# Reading a protein surface: minibinder mutants against YyaN

A proline sits in a loop of our target, with two lysines just before it and two glycines just after. The target is YyaN, a helix-turn-helix transcriptional regulator from Paenibacillaceae, and its partner here was a helical minibinder of 94 residues. Every structure and binding effect you will meet was computed, and none was measured.

The target sequence: MYTIGQVVDMTGFGHDTLRYYEKIELLKPQRKKPGGARVFSDDDLQLLSGVKCLKRLGLSLEEIKTFTSTKRCVTEHSSMHDGDEAVLRDRIVLLTDNLVRMETQRRELDELIDQTKNNIRLYNELLDGTP

The starting binder: SSRALEMIKEELPGLSEGERKAVEQFLEAFEDLVEEVRNDGSPDVDLTIKYFKEDGYELLEYYREAIKDNPGLYQLMEELIEEVAEELAEELRQ

Each mutant was compared with the parent sequence, meaning the best design up to that point. Target residues are always labelled as such, and all others belong to the binder. At the outset, the binder had no reliably predicted position on YyaN.

## Positions across the binder's helices

The predicted effect of Leu5Ile on affinity was essentially nil. This mutation moved a branch in a hydrophobic side chain of helix 1. Neither version could be placed on the target with confidence, so there were no contacts to compare.

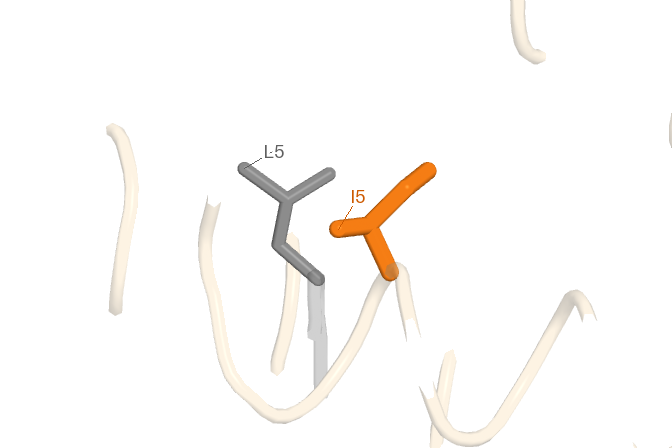
Leu5Ile, with the old side chain gray and the new one orange; target residues, blue in other close-ups, are too distant to be drawn. Dashes in these pictures mark polar contacts in a single prediction; the description keeps to bonds found in a majority of the models.

Modelled binding after Tyr62Gln was about the same. Helix 3 traded an aromatic ring for an amide, but the complex remained undefined, so this told us little about the position.

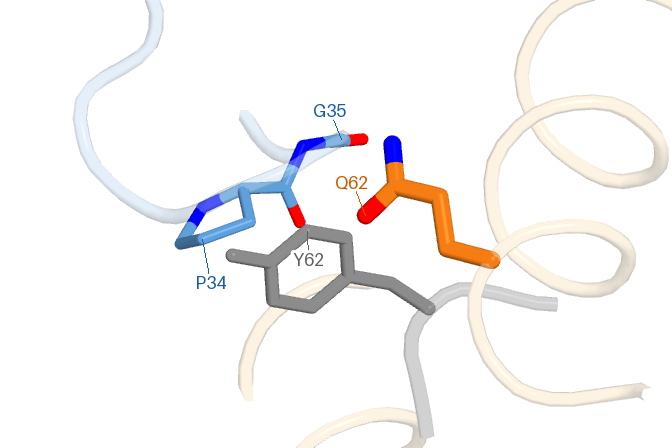
Tyr62Gln beside target Pro34 and Gly35.

Note that Glu36Asp was expected to strengthen the complex greatly. The binder now took up a well-defined position, with Asp36 of helix 2 resting against target Thr3. Aspartate keeps the charge of glutamate with one methylene fewer, and the shorter reach may have let the helix sit closer. This mutant became the parent sequence.

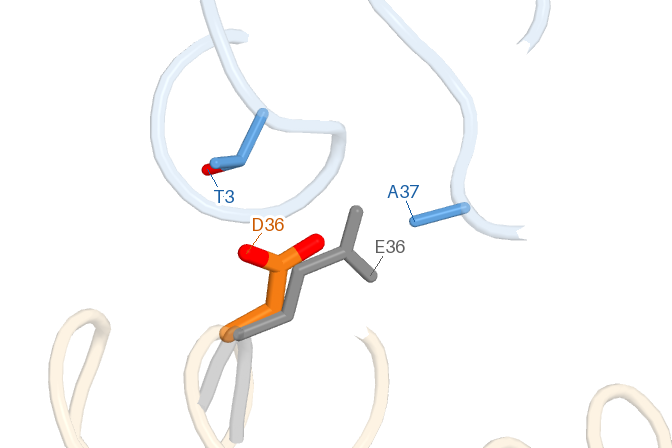
Glu36Asp near target Thr3 and Ala37, with the old binder superimposed on the new pose.

## Around the target's basic loop

In the Tyr63Thr mutant, the predicted interaction was greatly weakened. Tyr63, on helix 3, had only grazed target Pro34, yet with threonine the binder could no longer be placed reliably. So slight a contact does not explain so large a loss.

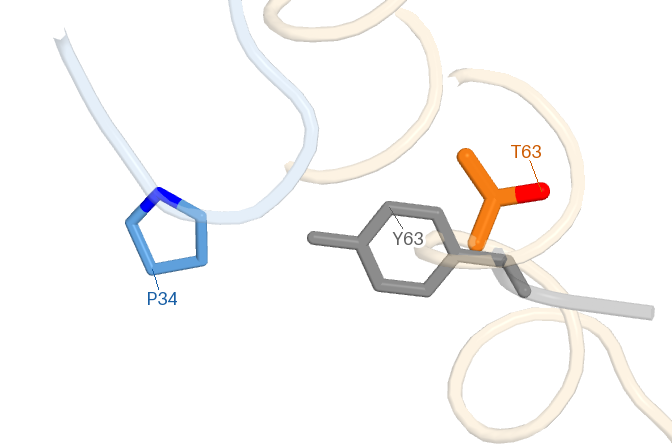
Tyr63Thr next to target Pro34.

With Leu59Thr introduced, the computed affinity held steady. Leu59 of helix 3 had lain against target Gly35; threonine kept that contact and added a hydrogen bond to the glycine's backbone. Elsewhere, the salt bridge to target Lys32 passed from Asp32 to Asp36, and Ala29 left target Lys33. Gains and losses apparently cancelled, and leucine stayed.

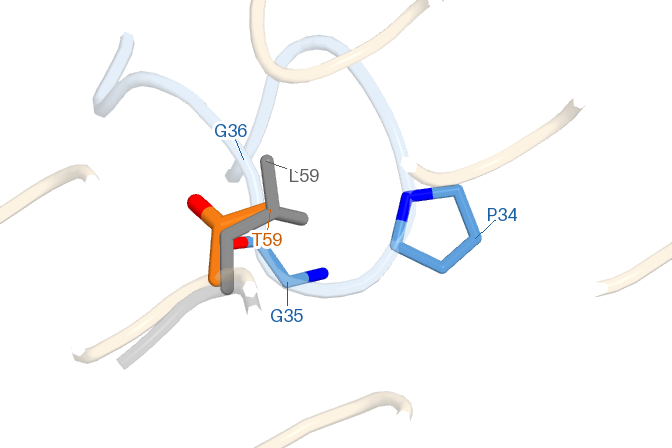
Leu59Thr with target Pro34, Gly35 and Gly36.

The predicted effect of Asp32Leu was severely detrimental. From helix 2, Asp32 had pressed against target Lys32 and formed salt bridges with target Lys32 and Lys33. Leucine has no charge to offer those lysines, which probably explains why no dependable arrangement remained.

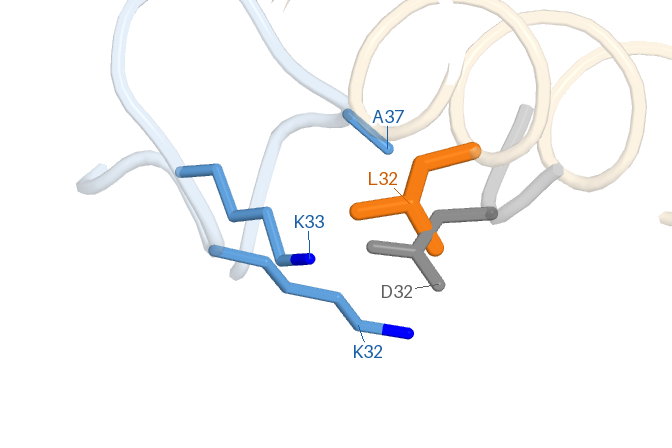
Asp32Leu with target Lys32, Lys33 and Ala37.

Binding after Glu58Asp was predicted to be weaker. Glu58 of helix 3 had paired with target Arg31 and Arg38, whereas aspartate paired with target Arg19. Among other changes, Tyr51 lost its packing against that arginine, and Glu54 came near the like charge of target Asp16. In this parent sequence, the shorter acid seems to have brought a less favorable set of contacts.

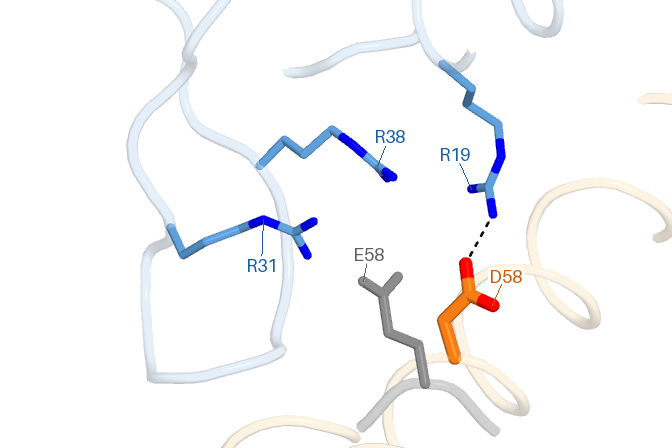
Glu58Asp among target Arg19, Arg31 and Arg38.

Ala29Ile was expected to weaken the complex greatly. Ala29 of helix 2 had tucked against target Lys33, and with isoleucine the binder's placement became uncertain. A space suited to a methyl group probably could not take a branched chain comfortably.

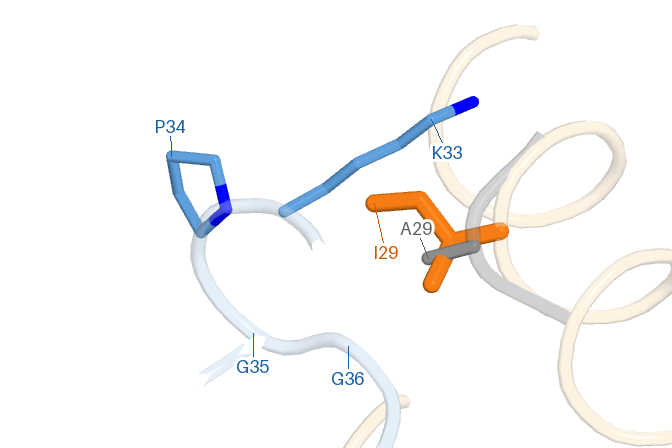
Ala29Ile beside target Lys33, Pro34, Gly35 and Gly36.

In the Tyr62Ile mutant, the modelled interaction was much weakened. Tyrosine had covered target Pro34 and Gly35, while isoleucine reached only the proline. The binder shifted, and Asp36 slid from target Thr3 to target Ile4. A flat ring suits proline and the exposed backbone of glycine; losing it earlier, in Tyr62Gln, presumably cost nothing because there was no settled interface to disturb.

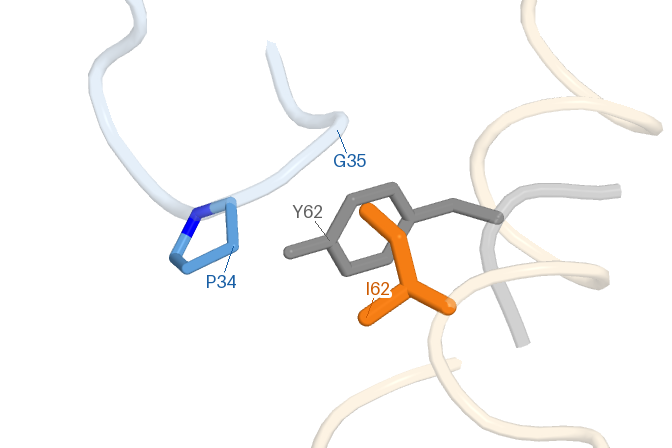
Tyr62Ile with target Pro34 and Gly35.

## The target's histidine and lysines

With Thr48Leu introduced, the predicted affinity rose. Thr48 of helix 3 had made no lasting contact, but leucine leaned on His15, in a helix of the target. Asp40 also formed a hydrogen bond to that histidine, giving up those to target Thr3 and the backbone of target Gly5. The longer, nonpolar side chain plausibly gave the histidine ring a surface to rest on. The parent sequence now carried Glu36Asp+Thr48Leu.

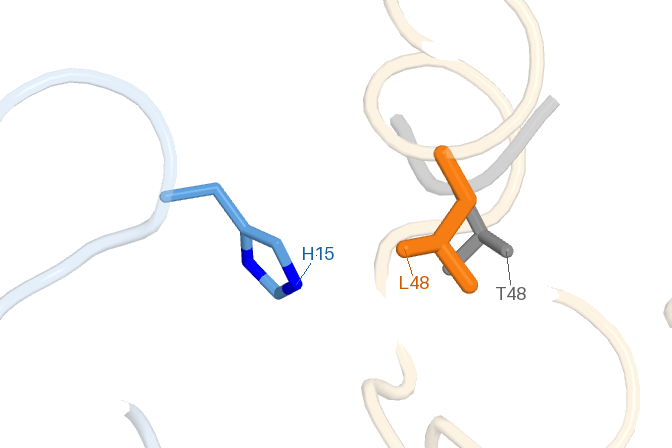
Thr48Leu next to target His15.

The computed effect of Asp32Ser was strongly detrimental. Serine made a hydrogen bond to the backbone of target Ala37, but the salt bridges to target Lys32 and Lys33 disappeared, as did the one between Glu58 and target Arg31. A nonpolar and a small polar replacement had now both fared badly, suggesting that the charge was what mattered.

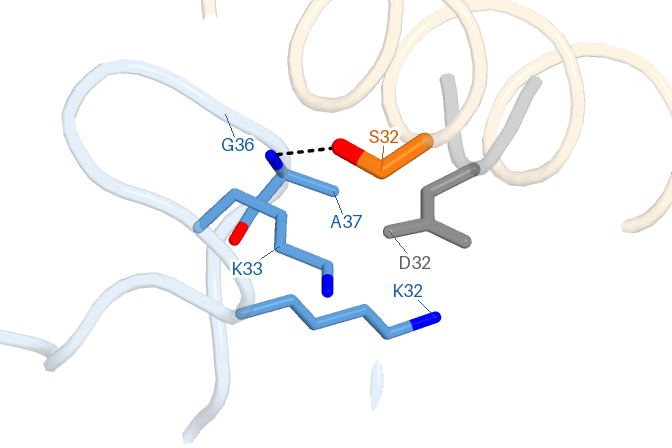
Asp32Ser with target Lys32, Lys33, Gly36 and Ala37.

Predicted binding after Leu48Gln was weaker. Glutamine did not keep leucine's contact with target His15, and Asp40 lost its hydrogen bond there too, although Tyr51 gained one to target Asp16. Taken with threonine, this suggests that position 48 needed nonpolar surface, and that length alone was insufficient.

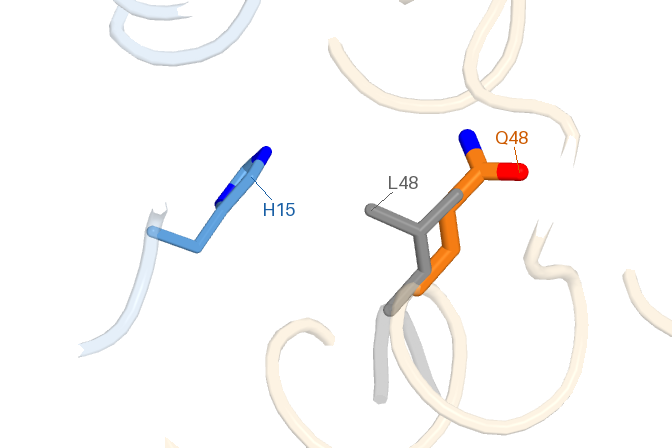
Leu48Gln next to target His15.

Note that Ala29Ile, made in the newer parent sequence, was expected to weaken the complex greatly here too. This time isoleucine did meet target Lys33, but Asp32 lost its packing against target Lys32, and Asp36 against target Thr3. New contacts, including a salt bridge from Glu28 to target Lys33, did not compensate. The extra bulk may have nudged helix 2 out of place.

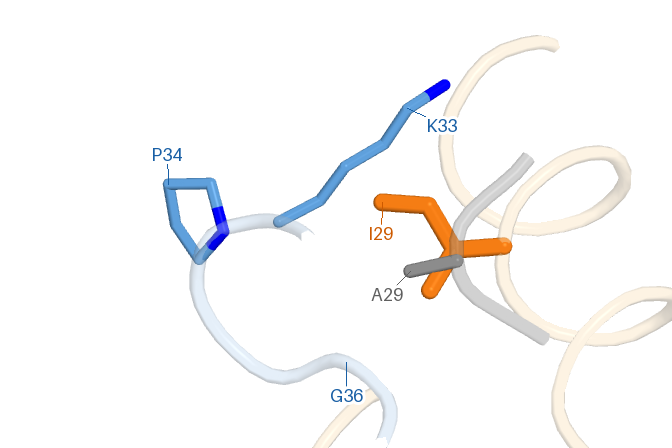
Ala29Ile with target Lys33, Pro34 and Gly36.

## Acidic side chains of the binder

In the Glu58Asp mutant of this parent sequence, the predicted interaction was preserved. Aspartate lost the salt bridges to target Arg31 and Arg38 and found no regular partner. However, Leu47 now packed against target Asp16, and Tyr51 formed a hydrogen bond to it, perhaps offsetting the loss. The cost of this mutation thus appeared to depend on its background. Glutamate was retained.

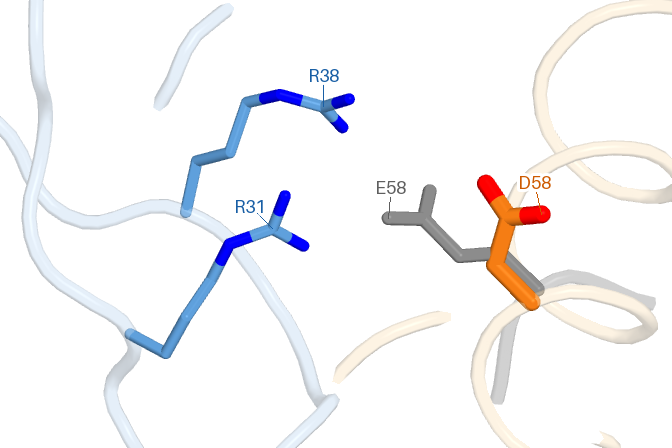
Glu58Asp with target Arg31 and Arg38.

With Asp40Asn introduced, the modelled affinity fell. The hydrogen bond from this helix 2 position to target His15 gave way to glancing contacts with target Gly5, Asp9 and His15, and Leu48 came off the histidine. Remember that changing Leu48 had disturbed Asp40: the two seem to have held that ring together.

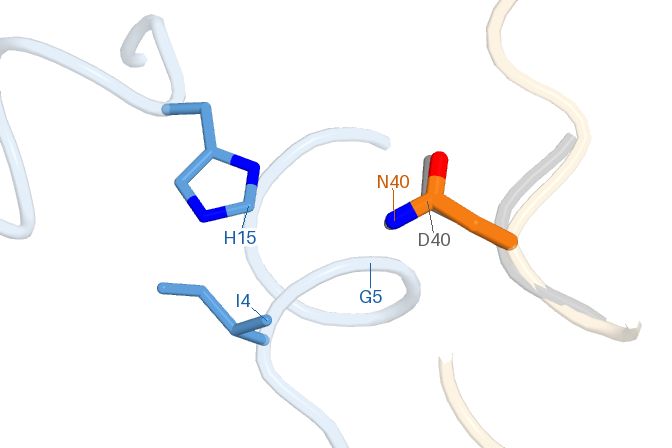
Asp40Asn near target Ile4, Gly5 and His15.

## Beside the target's proline

The expected effect of Ala29Thr on affinity was detrimental. Threonine lay against target Lys33 just as alanine had, so the contacts alone give no explanation. The result did fit a size limit, since threonine is smaller than isoleucine and cost less.

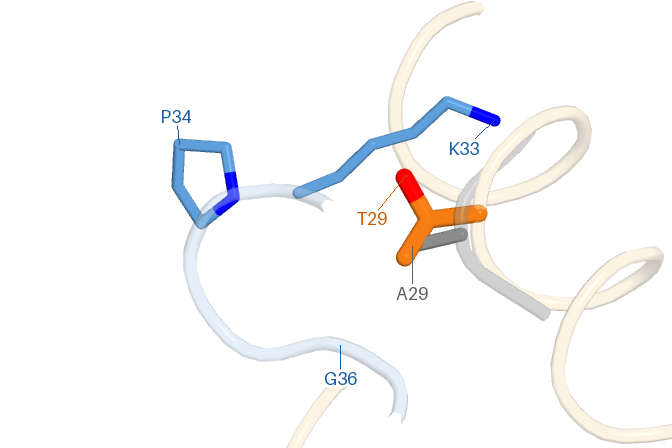
Ala29Thr with target Lys33, Pro34 and Gly36.

Binding after Tyr63Leu was predicted to be far weaker. The faint contact with target Pro34 vanished, and Asp36 parted from target Thr3. Since neither threonine nor leucine could stand in, the tyrosine may have braced the binder's own helices, though the interface contacts cannot establish that.

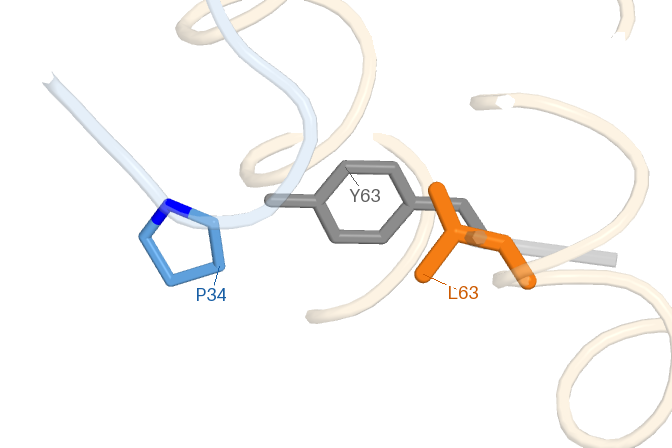
Tyr63Leu next to target Pro34.

## The whole interface

The best design overall was Glu36Asp+Thr48Leu, with a confidently modelled interface and far stronger predicted binding than the start.

Its sequence: SSRALEMIKEELPGLSEGERKAVEQFLEAFEDLVEDVRNDGSPDVDLLIKYFKEDGYELLEYYREAIKDNPGLYQLMEELIEEVAEELAEELRQ

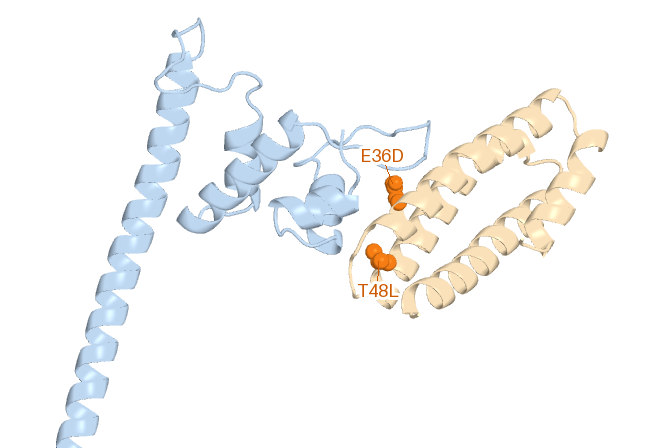
The whole final complex, with the target pale blue, the binder pale orange, and the side chains from Glu36Asp+Thr48Leu as orange spheres.

So what did this target want? Around its basic loop, the predictions favored acids. Asp32 paired with target Lys32 and Lys33 and tolerated neither replacement. Glu58 reached target Arg31 and Arg38, though its length mattered in only one background. Asp55, never mutated, bridged target Arg19 and Arg38.

They also favored a close fit: a small Ala29 against target Lys33, the shorter acid Asp36 at target Thr3, and an aromatic Tyr62 over target Pro34 and Gly35, with Tyr63 beside it. Position 59 accepted leucine or threonine. At target His15, they favored nonpolar Leu48 together with a hydrogen bond from Asp40, while the untested Tyr51 lay across target His15, Asp16 and Arg19.

The changes to avoid, by these predictions, were added bulk at binder position 29, the longer acid at 36, loss of charge at 32 or 40, a polar side chain at 48, and loss of the tyrosine ring at 62 or 63.